The starting design was a 94-residue minibinder that sat with three of its helices against a DUF488 family protein from Phormidium. Every structure and every effect on binding described here came from computation, not experiment.

The target sequence: MSLRIQTSCYSKVPPSPRAICISRGMPRGKQYKRYWPLAPGPWFKSVDQDEYRRRYFAQLNQLDPVEVLCDLFELTGQLDPILLCYEPPGQFCHRRLFAEWINAQCPSWEIPEMK

The starting binder: QEEEEEEEEEEEDEEDESPAVKKVLSILSSYAKNNEVPKSDEEASSLFSNLSLAELLVIMRKVKQKKFRKWFRSNLSMLPILFEAIREREEAAQ

Structure prediction before any mutation:
């Protein structure tokens, strides 16, 4: 895949042209580029994991994946985006749900978590 | 500086579209009309092969417009091909 999107967390990836915040908050004293449409809704602290999945996918299904992918490409200045949340690798996080959402629509488009 | 976009939507072909851009948009319109896709990644890449960086950026703006958005939504793998073409032109300009 010629455009390689990855997911990671703030503790591994400092602010840089590729780094995009997709959480509702941002680390104190850091200025990441932000893409608000992929941040979870205000419900994010008040639901269990199953309900979180349902609500986040419902949120994503209101978005146009073409517009989202173009926006991410433009936001990085035509570089490979790294989508960031707080959770360390292996913990449940909406960044992995976004990866599932894209892969479901385009099976060849895998969005790996950075090693 | 308000709302010139409403006036510009009257005729999408009136943007400064080069003959090469118009040709590509015509092919994409045909794919959308006939519910078709390129046969391979190579055929898809050839669609953009004769476009300059400026022309590719026009295509990218058109991709987001509702007239082409549905086809690209159904064919998301076309986006990485377009993005790589843009990146290659930017790298060549270095």
């Amino acid at each position: 895949m010629s455009l390689r999107i990855q997911t990671s967390c703030y503790s591994k990836v400092p602010p840089s042209p590729r780094a995009i915040c997709i959480s509702r908050g941002m680390p104190r004293g850091k200025q990441y580029k932000r893409y608000w449409p992929l941040a979870p809704g205000p419900w994010f602290k008040s639901v269990d994991q199953d309900e979180y999945r349902r609500r986040y996918f419902a949120q994503l299904n209101q978005l146009d994946p073409v517009e989202v992918l173009c926006d991410l490409f433009e936001l990085t200045g035509q570089l490979d985006p790294i989508l960031l949340c707080y959770e360390p690798p292996g913990q449940f996080c909406h960044r992995r749900l976004f990866a599932e959402w894209i892969n479901a629509q385009c099976p060849s488009w895998e969005i790996p978590e950075m090693k | 500086q308000e709302e010139e976009e409403e006036e510009e939507e009257e005729e999408e072909d009136e943007e400064d579209e080069s003959p090469a851009v118009k040709k590509v948009l015509s092919i994409l319109s045909s794919y959308a009309k006939n519910n078709e896709v390129p046969k391979s990644d190579e055929e898809a890449s050839s669609l953009f092969s004769n476009l300059s960086l400026a022309e590719l950026l026009v295509i990218m703006r058109k991709v987001k417009q509702k007239k082409f958005r549905k086809w690209f939504r159904s064919n998301l793998s076309m986006l990485p091909i377009l993005f790589e073409a843009i990146r290659e032109r930017e790298e060549a300009a270095q």

The binder's fifth helix laid Leu76, Leu79 and Phe83 across a largely nonpolar patch that included target Pro65, Val66, Leu69 and Phe73. Around it, binder Lys64 formed salt bridges with target Asp71 and Glu74, binder Arg69 and Arg73 with target Asp64, and binder Arg87 with target Asp80. Each variant mutated the binder and was compared with the parent sequence, the best design up to that point.

The variant Leu79Gln, Pro80Glu, Ile86Met showed a large loss in predicted affinity. It could not be placed reliably on the target. In the parent, Leu79 had rested on target Val66 and Leu69, Pro80 on target Met1 and Trp109, and Ile86 on target Phe73. Putting two polar side chains on this greasy surface was a plausible cause.

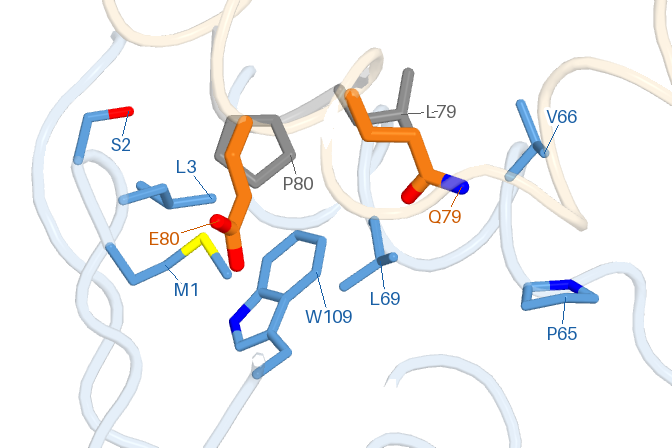
Pro80Glu and Leu79Gln, overlaid on the parent's pose near target Val66, Leu69 and Trp109, with old side chains gray, new ones orange and target residues blue. Only one of the repeated predictions is pictured each time, with dashes for its possible hydrogen bonds; the discussion ignores those that don't recur across predictions.

With Met60Trp, Phe72Leu and Leu76Asn, the computed verdict was severe impairment. Again no dependable complex emerged. Leu76 had been nestled among target Pro65, Val66, Leu69 and Cys106, a poor setting for asparagine, although the changes at Met60 and Phe72 also disturbed contact positions.

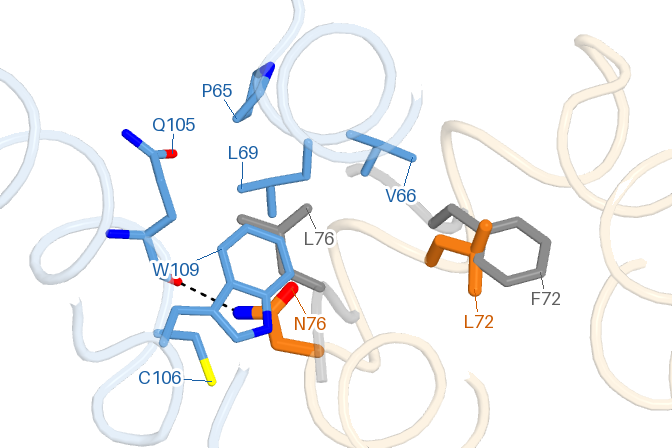
Leu76Asn and Phe72Leu near target Pro65, Val66, Leu69 and Cys106.

When Arg69Lys, Leu76Arg and Pro80Val were introduced, the modelled complex was far weaker. Its geometry was too uncertain to interpret. Lysine kept the charge at 69 and valine kept position 80 nonpolar, so suspicion fell on the charge placed in Leu76's hydrophobic niche.

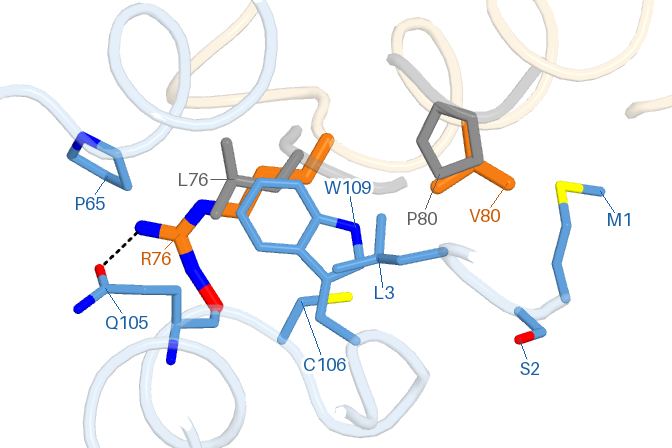
Leu76Arg and Pro80Val near target Met1, Pro65, Cys106 and Trp109.

Under Arg69Lys, Phe83Leu and Ile86Leu, predicted affinity went down. Phe83 had spanned target Leu3, Leu69, Cys70 and Phe73, whereas leucine reached only Phe73. Position 86 lost its hold on that same target ring, and Lys69 traded a salt bridge with target Asp64 for one with Glu67. Thinner nonpolar coverage may have contributed.

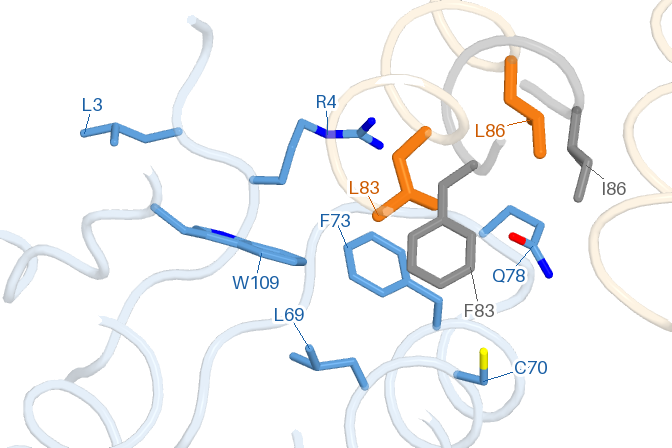
Phe83Leu and Ile86Leu near target Leu3, Leu69, Cys70 and Phe73.

Binding-wise, the Lys64Arg, Arg73Ser, Pro80Tyr variant was predicted to be improved. Arg64, with its broad charged tip, added target Glu67 to the salt bridges with Asp71 and Glu74. Ser73 replaced a salt bridge to target Asp64 with a hydrogen bond, and Tyr80 lay against target Cys106, Ser108 and Trp109. The credit could not be divided, and all three went into the new parent sequence.

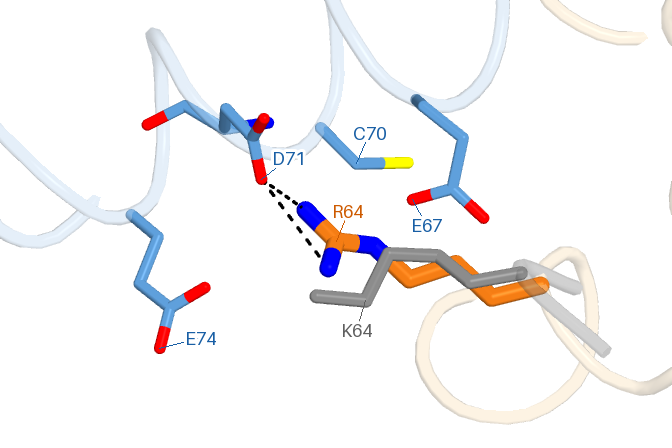
Lys64Arg beside target Glu67, Cys70, Asp71 and Glu74.

In the modelled complex, the Val37Ala, Ile86Leu variant bound more favorably than its parent. Position 37, in a loop, had no lasting target contact before or after, and Leu86 only grazed target Met1 and Phe73. Binder Leu53 and Leu57 newly reached target Met1, but the mutated residues' own contacts explained little. Both mutations were carried forward.

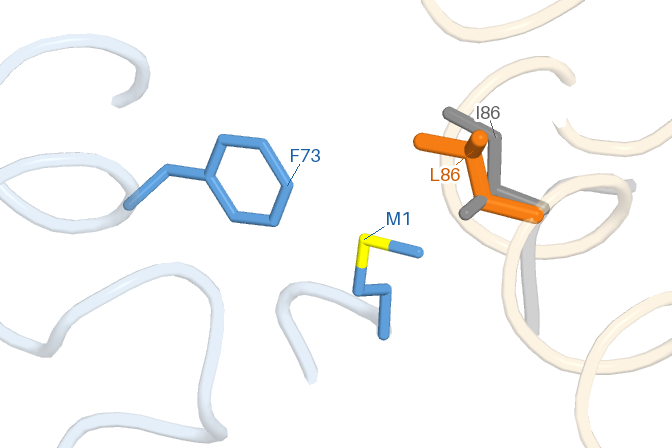
Ile86Leu near target Met1 and Phe73.

The variant Arg64Lys, Tyr80Lys, Glu84Arg showed essentially no change in computed affinity. Lys64 kept only one salt bridge, with target Glu74, and position 84 lost its pairing with target Arg4. Lys80, however, lay along target Leu3 and Trp109 and hydrogen-bonded to the backbone of Ser108. Gains and losses may have cancelled, and the parent stayed.

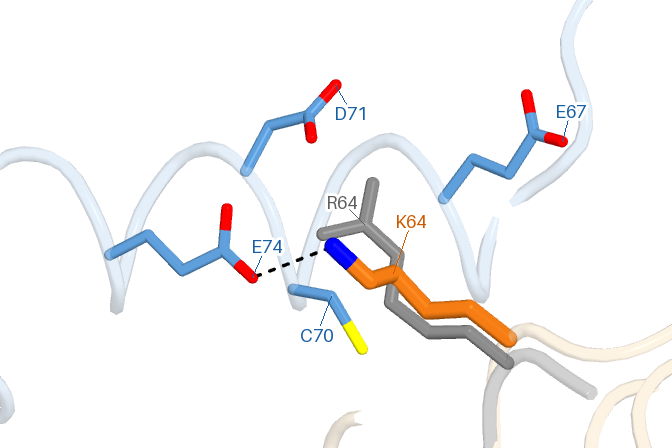
Arg64Lys beside target Glu67, Cys70, Asp71 and Glu74.

With Met60Gln, Arg69Lys and Tyr80Lys, the predicted verdict was little change. Position 60 exchanged contact with target Phe73 for a hydrogen bond to Gln78. Lys69 reproduced arginine's salt bridges with target Asp64 and Glu67, suggesting that either positive residue could serve, and Lys80 again found the target's Ser108 backbone. None was adopted.

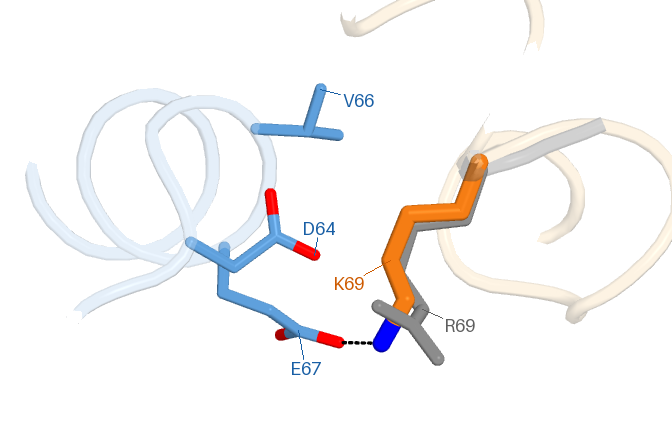
Arg69Lys beside target Asp64, Val66 and Glu67.

When Tyr80Leu, Phe83Met and Leu86His were introduced, the modelled complex was weaker. Of tyrosine's three target partners, Leu80 retained only Trp109. Met83 held target Phe73 and Trp109 but let go of Ser2 and Leu3, while His86 leaned on target Gln78. Giving up two aromatic rings at once probably cost useful surface.

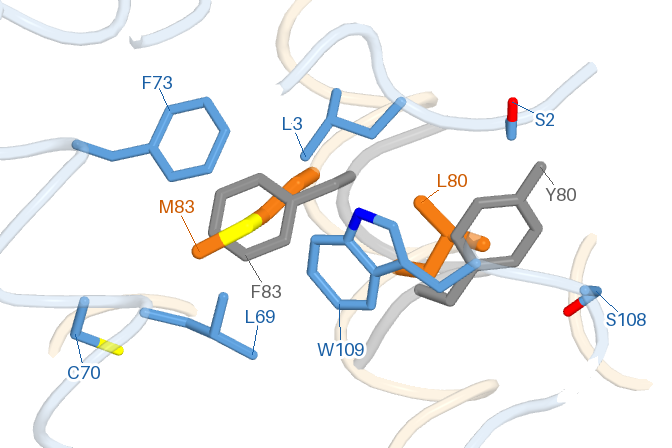
Phe83Met and Tyr80Leu near target Ser2, Leu3, Phe73 and Trp109.

Under Arg64Lys, Ser77Val and Tyr80Leu, expected affinity went down. The binder shifted, and Leu80 now met the target's first three residues and Trp109 instead of Cys106 and Ser108. Lys64 lacked the salt bridge to target Glu67, and Val77 lost serine's faint touch on target Cys106. With the whole pose moving, no single cause stood out.

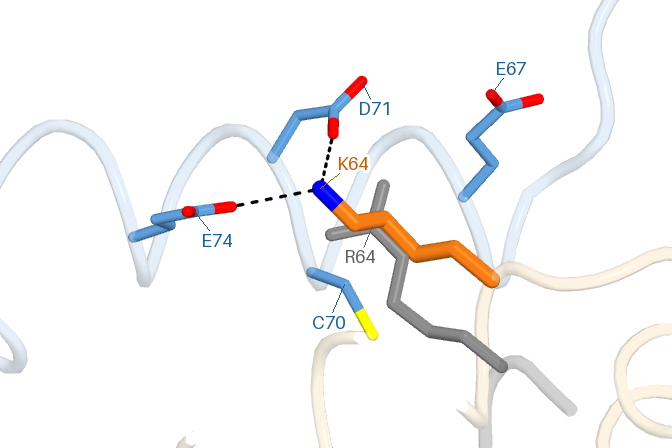
Arg64Lys near target Glu67, Cys70, Asp71 and Glu74.

Binding-wise, the Leu79Ala, Tyr80Glu variant was predicted to be badly impaired. Leu79 had covered target Val66, Leu69 and Trp109, but alanine merely brushed Val66 and Trp109. Glu80 kept tyrosine's neighbors and even hydrogen-bonded to target Ser108. That pointed toward the space vacated at 79, though the new negative charge could also have hurt.

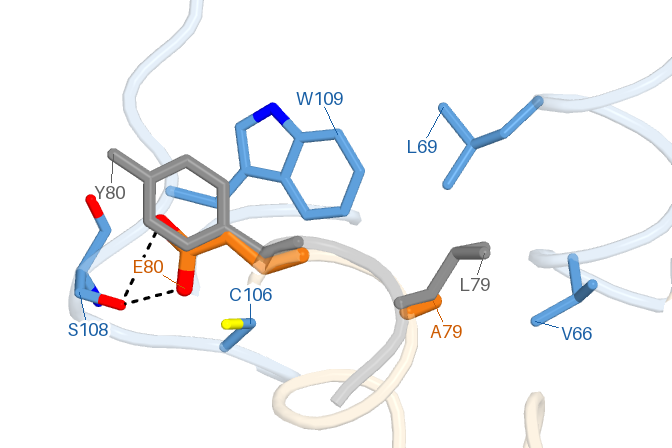
Tyr80Glu and Leu79Ala near target Val66, Leu69, Ser108 and Trp109.

In the computed complex, the Val63Ala, Arg69Lys, Tyr80Lys variant bound more favorably than its parent. Lys69 preserved both salt bridges, and Lys80 set its carbon chain against target Leu3 and Trp109 while bonding to the Ser108 backbone. Position 63 was marginal to the interface before and after. The same two lysines had brought no gain alongside Met60Gln, so keeping Met60, which here touched target Glu74, or shrinking Val63 may have made the difference. This became the parent sequence.

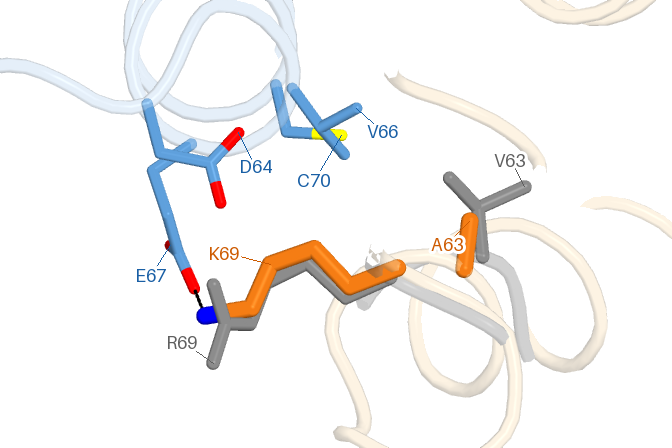
Arg69Lys and Val63Ala near target Asp64, Val66, Glu67 and Cys70.

The variant Met60Gln, Ser73Arg, Phe83Leu left predicted affinity about where it was. Leu83 kept only Phe73 out of phenylalanine's five target partners, and Gln60 sat loosely where methionine had met target Cys70 and Glu74. Arg73 restored a salt bridge to target Asp64, which perhaps compensated. The parent stayed, but the ring at 83 was evidently not indispensable.

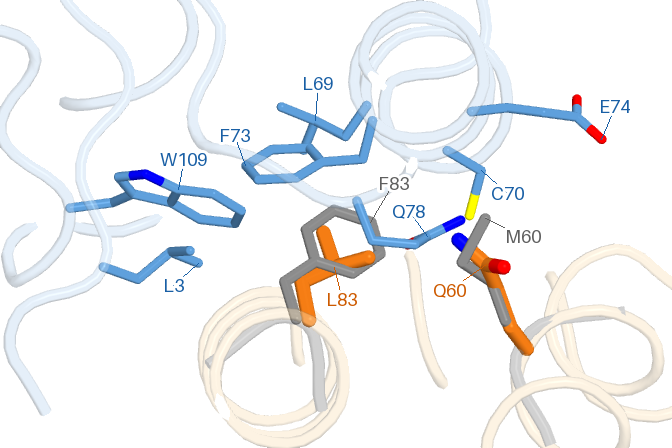
Phe83Leu and Met60Gln near target Leu69, Cys70, Phe73 and Glu74.

With Leu76Val and Ser77Ile, the computed verdict was severe impairment. Val76 still touched target Pro65, Cys106 and Trp109, and Ile77 rested on Cys106, so their contacts did not explain the drop. Nearby, binder Lys80 and Glu84 lost their hydrogen bonds to the target backbone. Two adjacent beta-branched residues, which suit helices poorly, may have unsettled the fifth helix.

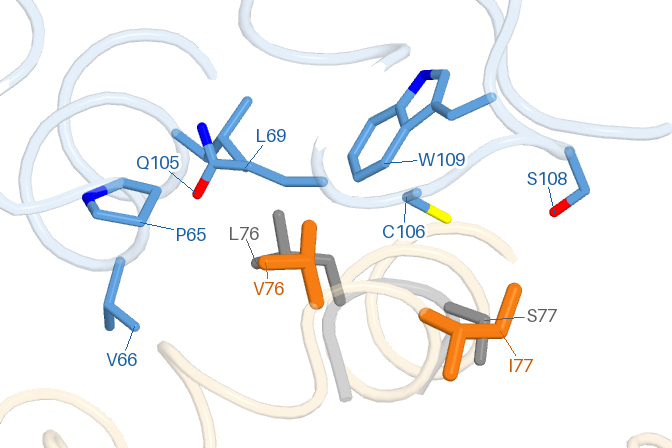
Leu76Val and Ser77Ile near target Pro65, Cys106, Ser108 and Trp109.

When Leu57Arg, Met60Phe and Arg87Tyr were introduced, the modelled complex was weaker. Arg87 had paired with target Asp80 and hydrogen-bonded to the backbone of Met1 and Ser2. Tyrosine filled the area but made none of those bonds, a likely cost. Arg57 loosened the contact with target Gln78, while Phe60 kept methionine's partners.

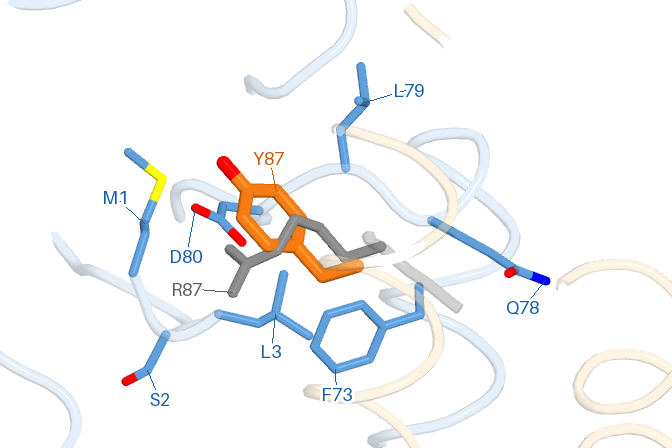
Arg87Tyr near target Met1, Ser2, Leu3 and Asp80.

Under Arg64Ile, Glu84Arg and Gln94Asn, predicted affinity fell steeply. No trustworthy arrangement of the pair was found. Glu84Arg had appeared in a neutral variant and Gln94 scarcely reached the target, so the likeliest cause was isoleucine's inability to pair with target Glu67, Asp71 and Glu74.

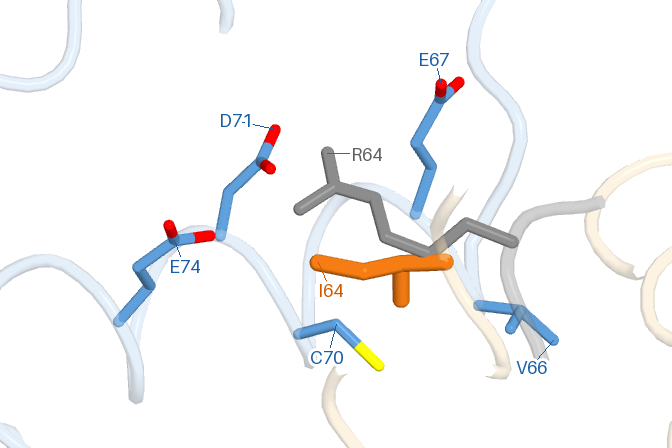
Arg64Ile beside target Glu67, Asp71 and Glu74.

Binding-wise, the Phe72Val, Leu76Gln, Leu79Tyr variant was predicted to be severely impaired. It too lacked a reliable placement. Phe72 had only skimmed target Val66, but both leucines had been seated on the nonpolar patch. Glutamine was probably too polar there, and tyrosine may have been too bulky.

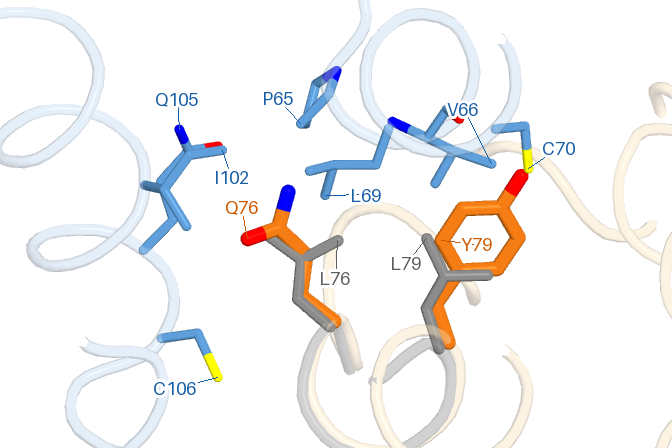
Leu76Gln and Leu79Tyr, overlaid on the parent's pose near target Pro65, Val66, Leu69 and Cys106.

The best design overall was therefore the one made by Val63Ala, Arg69Lys and Tyr80Lys. Relative to the start it carried Val37Ala, Val63Ala, Lys64Arg, Arg69Lys, Arg73Ser, Pro80Lys and Ile86Leu, and it was predicted to bind far better, with a confidently modelled interface.

Its sequence: QEEEEEEEEEEEDEEDESPAVKKVLSILSSYAKNNEAPKSDEEASSLFSNLSLAELLVIMRKARQKKFKKWFSSNLSMLKILFEALREREEAAQ

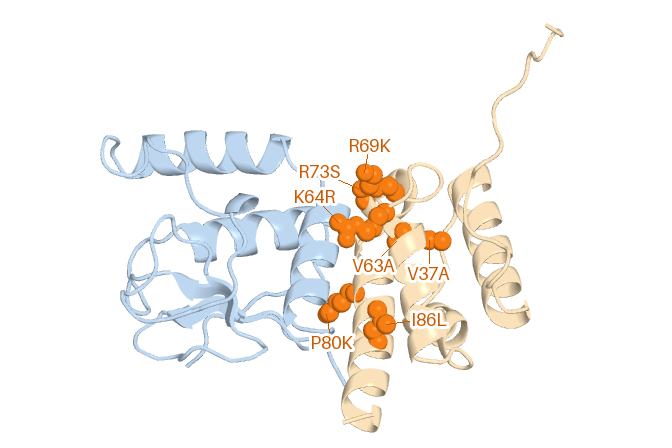
The final complex, with the target pale blue, the binder pale orange and side chains that differ from the start as orange spheres.

What, then, did this target want? The predictions favored leucines at binder positions 76 and 79, covering target Pro65, Val66, Leu69, Cys106 and Trp109. Every variant that replaced either fared far worse, though always with other mutations present. Phenylalanine at 83 gave the broadest coverage beside them, even if leucine was tolerated once.

Around that core, the predictions favored positive charge facing the target's acids: arginine at binder 64 for Glu67, Asp71 and Glu74, lysine or arginine at 69 for Asp64 and Glu67, and arginine at 87 for Asp80 and the nearby backbone. Binder position 80 did well with lysine or tyrosine, both able to reach target Trp109 and Ser108. On the same evidence, the things to avoid were polar, smaller or bulkier replacements for the two leucines, loss of charge at 64 or 87, leucine or glutamate at 80, and beta-branched residues at 76 and 77.